# Mutating a minibinder against a phage head-tail connector protein

The starting design is a 91-residue minibinder that lays helices 1 and 4 against a largely helical surface of the phage gp6-like head-tail connector protein from Hyphomicrobiales. All structures and binding effects here are model predictions, and experiments might show otherwise.

Target: MIDLAAAKSHCRVDHDEDDAAITAMIAAASGHFESVGVDMSAAPLPAAVTHAVLMLVAHFYQHREAVSHTQTAATQIGVDRLIQPYREVSL

Starting binder: SRKEVKRKIIKAIKLLLISLIKAAKIKLSKEPDAEKRYIKKAKTAQNFDELIDLEKDILEKEGDNLTEEDKESLNSLIEVSEMLKDKLESQ

On binder helix 1, Ile9 rests against target His32 and Val36, Leu16 meets target Met55 and Leu56, and Ser19 hydrogen-bonds to target His59. On helix 4, Ser73 and Ser76 hydrogen-bond to target His51, while Val80, Met83 and Leu84 gather around target Phe33. Below, residues belong to the binder unless marked as the target's.

1. What does changing lysine 11 to tyrosine on helix 1 do? Predicted affinity falls, and the starting design remains the running best. Lys11 has no steady contact with the target, and the mutant cannot be placed reliably, so contacts do not explain the loss.

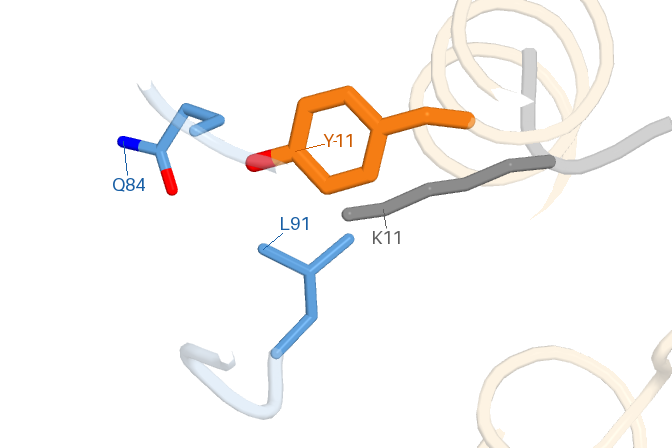
Lysine 11 to tyrosine near target Gln84 and Leu91, with the old side chain gray, the new one orange and target residues blue. Only one of the repeated predictions is pictured each time, with dashes for its possible hydrogen bonds; some don't hold up in repeat predictions, and the text doesn't count them.

2. What about valine 5 to lysine, earlier on that helix? Predicted affinity rises sharply, making this the running best. Val5 only grazes target Val36, whereas Lys5 lies against target Ser35, probably thanks to its longer reach. Ile9, Ala12 and Leu77 gain contacts with target Phe33, Leu56 and Met55 respectively, though Val80 loses target Ala52.

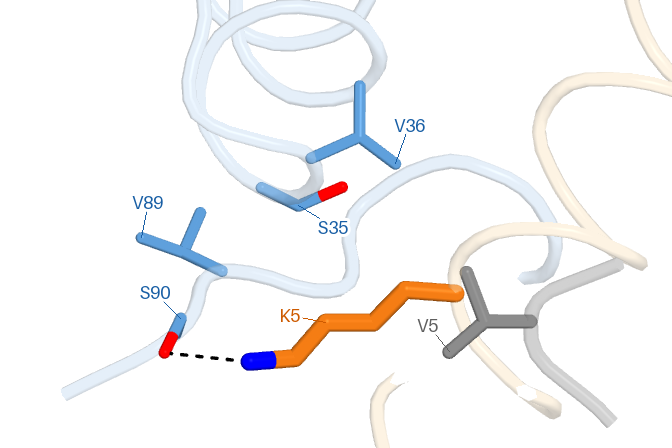
Valine 5 to lysine, with target Ser35 and Val36.

3. How does alanine 12 to leucine fare on helix 1? Predicted affinity holds about level, and alanine stays. Leucine trades target His32 and Leu56 for target Phe33, while Ile9 loses target His32 and Phe33. The extra bulk seems to redistribute packing without improving it.

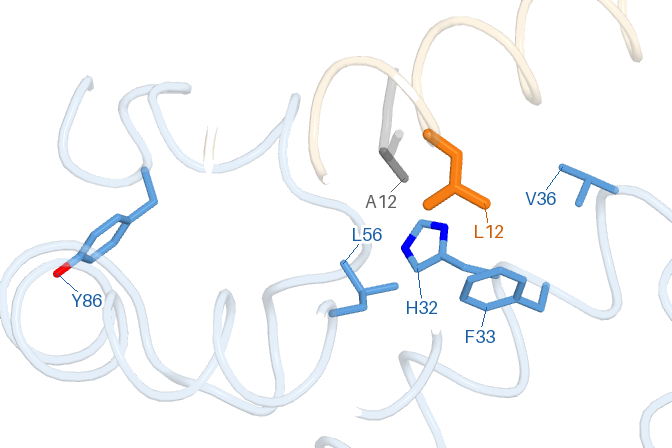
Alanine 12 to leucine, with target His32, Phe33 and Leu56.

4. What follows from glutamate 72 to glutamine plus serine 73 to alanine on helix 4? Predicted affinity falls steeply, and neither is kept. The original residues touch target His51 and Met55 respectively; the mutant has no dependable placement. Either mutation, or both, could be responsible.

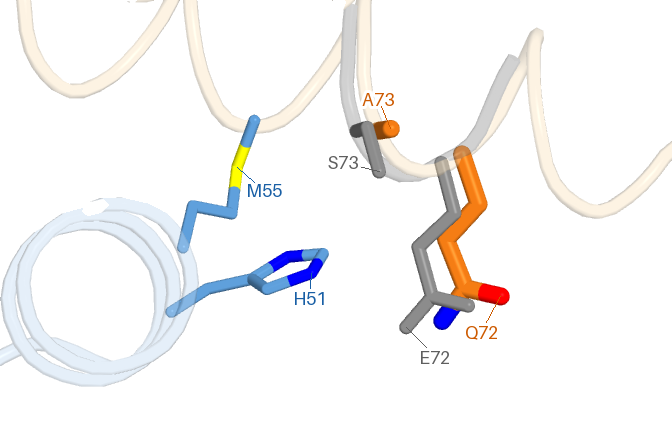
Glutamate 72 to glutamine and serine 73 to alanine, overlaid on the earlier pose with target His51 and Met55.

5. Does leucine 88 to isoleucine, late in helix 4, matter? Predicted affinity falls, so leucine stays. Both isomers touch target Val36. Some contacts form elsewhere, but Ala12 and Leu77 lose target Leu56 and Met55, suggesting an indirect cost in this design.

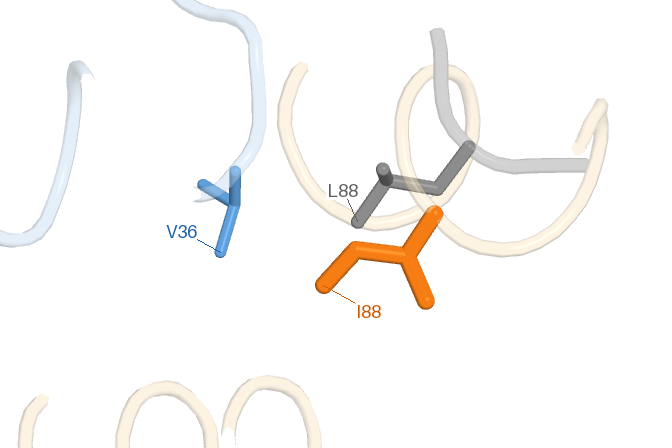
Leucine 88 to isoleucine, with target Val36.

6. What happens with isoleucine 9 to arginine and glutamate 72 to histidine? A large fall in predicted affinity rules out the pair. The binder shifts, with His72 still against target His51. Arg9 touches target Val36 and hydrogen-bonds to its backbone, but lacks isoleucine's contacts with target His32 and Phe33. A charge may suit this largely nonpolar patch poorly, though neither mutation is tested alone.

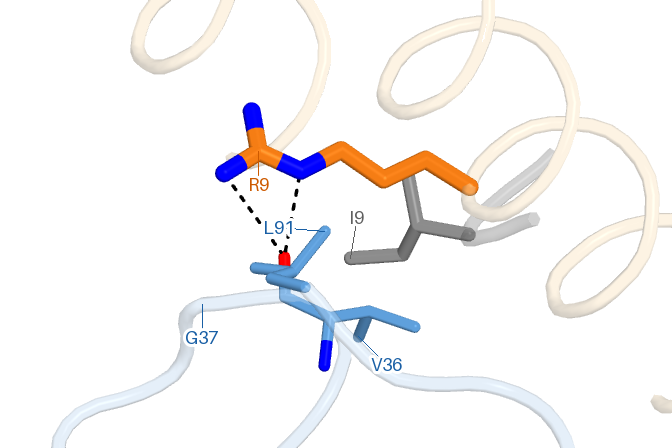
Isoleucine 9 to arginine, overlaid in the new pose with target Val36, Gly37 and Leu91.

7. How do leucine 16 to isoleucine and serine 19 to aspartate fare together on helix 1? Predicted affinity rises, and both join the running best. Ile16 keeps leucine's hydrophobic contacts with target Met55 and Leu56. Ser19 by now only brushes target His59, whereas Asp19 rests against it and forms a hydrogen bond. Carboxylates pair well with histidine, but the gain belongs to the two mutations jointly.

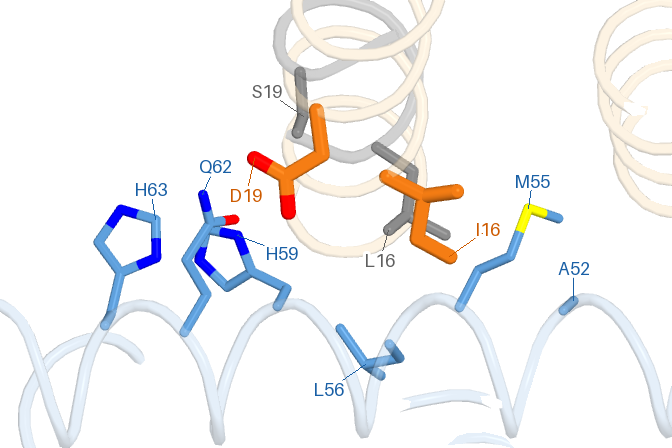
Leucine 16 to isoleucine and serine 19 to aspartate, with target Met55, Leu56 and His59.

8. What does a charge reversal on helix 1, lysine 8 to aspartate, do? Predicted affinity rises, and Asp8 is carried forward. Lys8 has packing and a backbone hydrogen bond with target His32, which Asp8 scarcely reaches. Ser73 regains contact with target Met55, but the contacts offer no clear explanation.

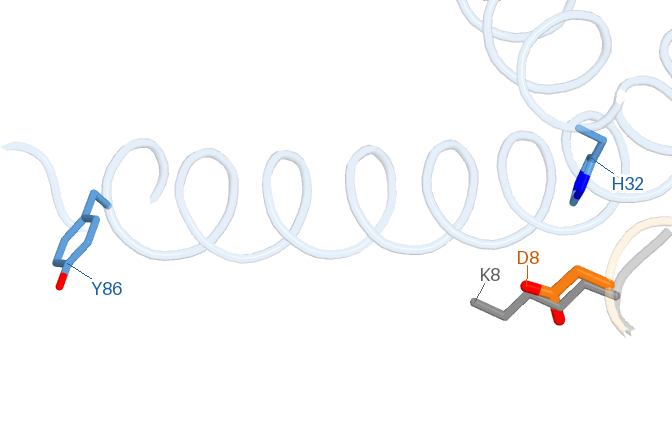
Lysine 8 to aspartate, with target His32 and Tyr86.

9. And aspartate 19 to glutamine? Predicted affinity falls, so aspartate remains. Glutamine preserves both the packing and the hydrogen bond with target His59, suggesting that aspartate's negative charge or shorter length matters.

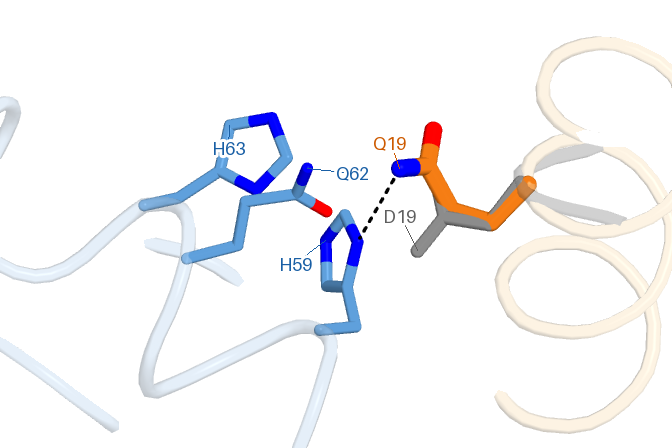
Aspartate 19 to glutamine, overlaid in the new pose with target His59, Gln62 and His63.

10. What comes of lysine 6 to glutamine on helix 1 with glutamate 72 to lysine? Predicted affinity hardly moves, and neither is adopted. Before and after, position 6 only skims target Val36 and position 72 target His51, which may be why the charge changes are tolerated.

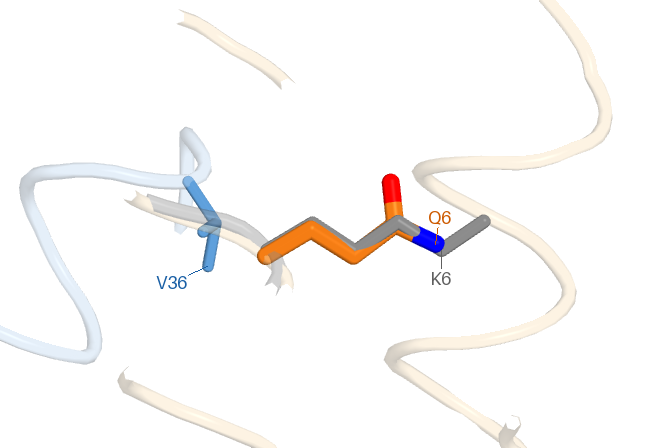
Lysine 6 to glutamine, overlaid in the new pose with target Val36.

11. How does leucine 88 to isoleucine fare in the present running best? Predicted affinity is essentially unchanged, and leucine stays. Both residues again touch target Val36, while Leu84 gains target Phe33 and Ser73 loses target Met55. Comparison with mutant 5 suggests that the effect depends on the surrounding sequence.

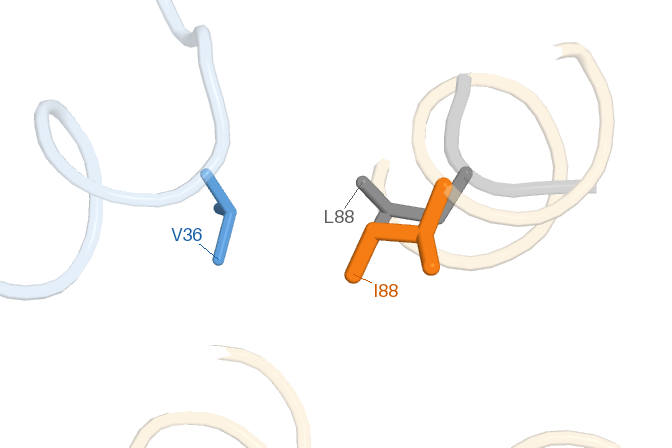
Leucine 88 to isoleucine, beside target Val36.

12. What about leucine 77 to isoleucine with leucine 88 to alanine, both on helix 4? Predicted affinity stays much the same, and the pair is set aside. Ile77 settles against target Met55, which Leu77 only grazes, while Ala88 gives up target Val36. The effects may cancel, or both may be small.

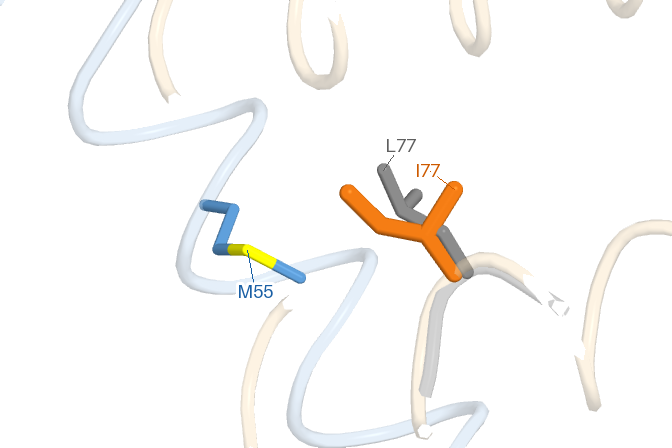
Leucine 77 to isoleucine, overlaid in the new pose with target Met55.

13. Does lysine 5 to glutamine make a difference? Predicted affinity is about even, so lysine stays. Glutamine lies against target Ser35 as lysine does, suggesting that reach matters more than positive charge here.

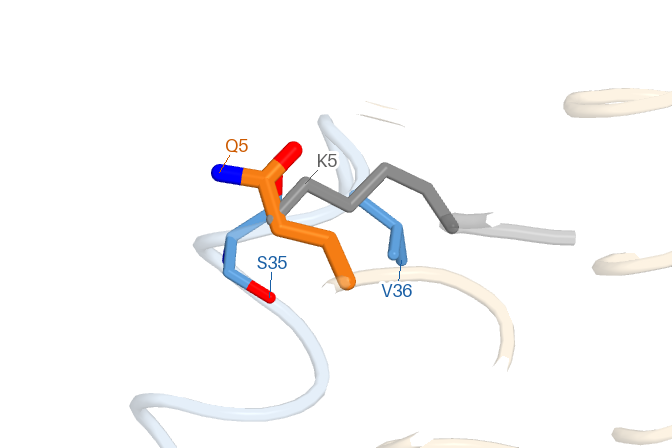
Lysine 5 to glutamine, with target Ser35 and Val36.

14. What does lysine 87 to tyrosine do on helix 4? Predicted affinity falls a long way, and the mutation is dropped. Lys87 lies along the target's loop at Gly37 and Val38, hydrogen-bonding to the glycine's backbone. A rigid ring may be unable to copy that fit, though the mutant's placement is too uncertain to tell.

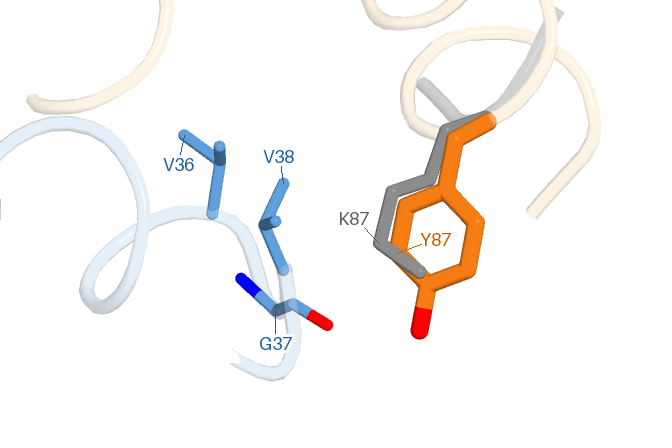
Lysine 87 to tyrosine, overlaid on the earlier pose with target Val36, Gly37 and Val38.

15. How does aspartate 19 to phenylalanine fare? Predicted affinity falls heavily, leaving Asp19 in place. The ring touches target Ala58 and His59 but loses the hydrogen bond to the histidine. Nonpolar contact appears to be a poor substitute for that polar pairing.

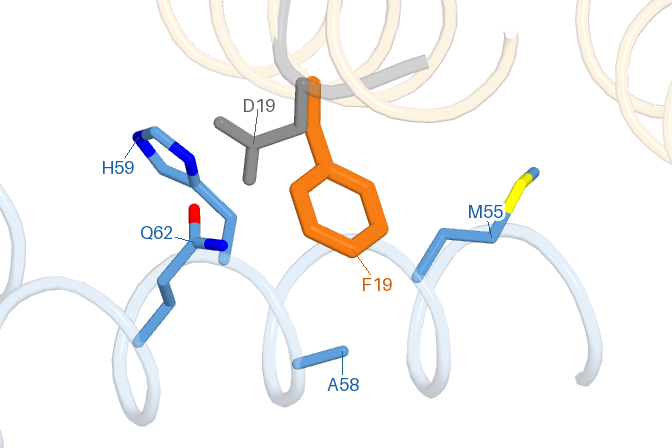
Aspartate 19 to phenylalanine, overlaid in the new pose with target Ala58 and His59.

16. And lysine 6 to phenylalanine? Predicted affinity rises, and this mutant becomes the running best. Lys6 hardly reaches target Val36, whereas Phe6 rests against it, although Leu88 loses its own contact there. The ring probably covers the hydrophobic valine better than lysine does.

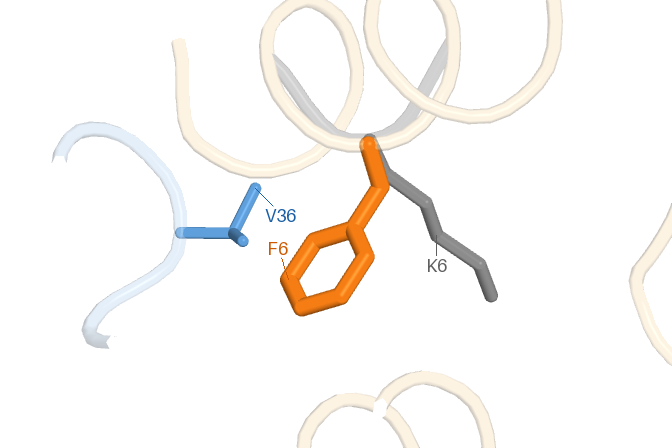
Lysine 6 to phenylalanine, with target Val36.

17. What follows from lysine 5 to serine with serine 76 to phenylalanine? Predicted affinity falls sharply, and neither is kept. The binder shifts, and Ser5 lacks lysine's contact with target Ser35. Ser76 fits against target Ala48 and His51, hydrogen-bonding to the latter, whereas Phe76 meets target His59 and Phe60. The ring may be too bulky for the original site, but the two effects cannot be separated.

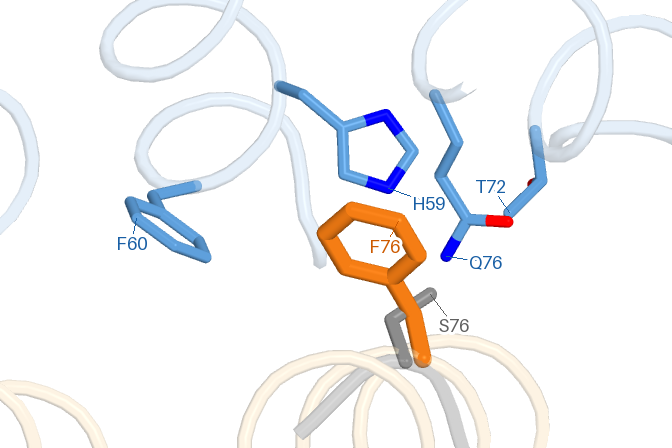
Serine 76 to phenylalanine, overlaid in the new pose with target His59 and Phe60.

18. What does lysine 87 to serine do? Predicted affinity falls, so lysine remains. Serine merely brushes target Val36, losing the hydrogen bond and packing at target Gly37 and Val38. It is probably too short to reach the loop.

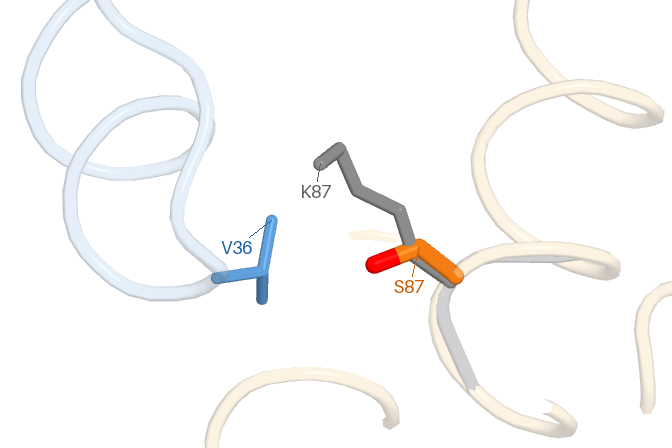
Lysine 87 to serine, overlaid in the new pose with target Val36.

The best design overall is mutant 16, carrying valine 5 to lysine, lysine 6 to phenylalanine, lysine 8 to aspartate, leucine 16 to isoleucine and serine 19 to aspartate. Its predicted affinity is far above the starting design's, and its interface is modelled with confidence.

Final binder: SRKEKFRDIIKAIKLILIDLIKAAKIKLSKEPDAEKRYIKKAKTAQNFDELIDLEKDILEKEGDNLTEEDKESLNSLIEVSEMLKDKLESQ

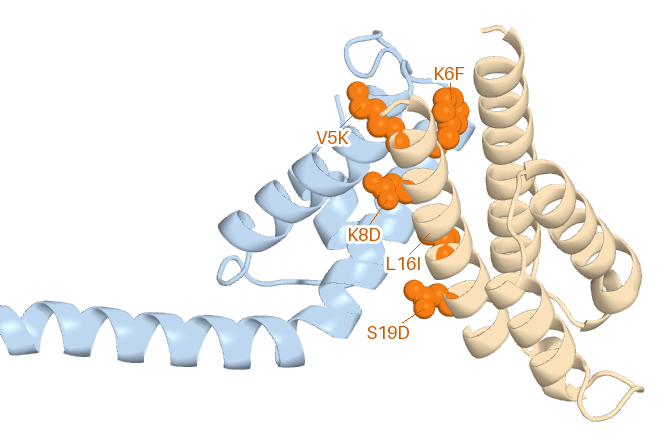
The final complex, with the target pale blue, the binder pale orange and side chains that differ from the start as orange spheres.

On helix 1, the predictions favor a long polar residue at position 5 beside target Ser35, phenylalanine at 6 against target Val36, and aspartate over lysine at 8. Hydrophobic residues at 9 and 16 cover target Phe33, Met55 and Leu56. At 19, facing target His59, aspartate is favored over glutamine and especially phenylalanine.

On helix 4, the favored design keeps small, polar Ser76 at target His51, hydrophobic Leu77, Val80 and Met83 against the target's nonpolar surface, and long, flexible Lys87 at the target's Gly37 loop. The predictions argue against tyrosine at 11 and tyrosine or serine at 87. Arginine at 9, alanine at 73 and phenylalanine at 76 also warrant caution, though each appears only alongside another mutation.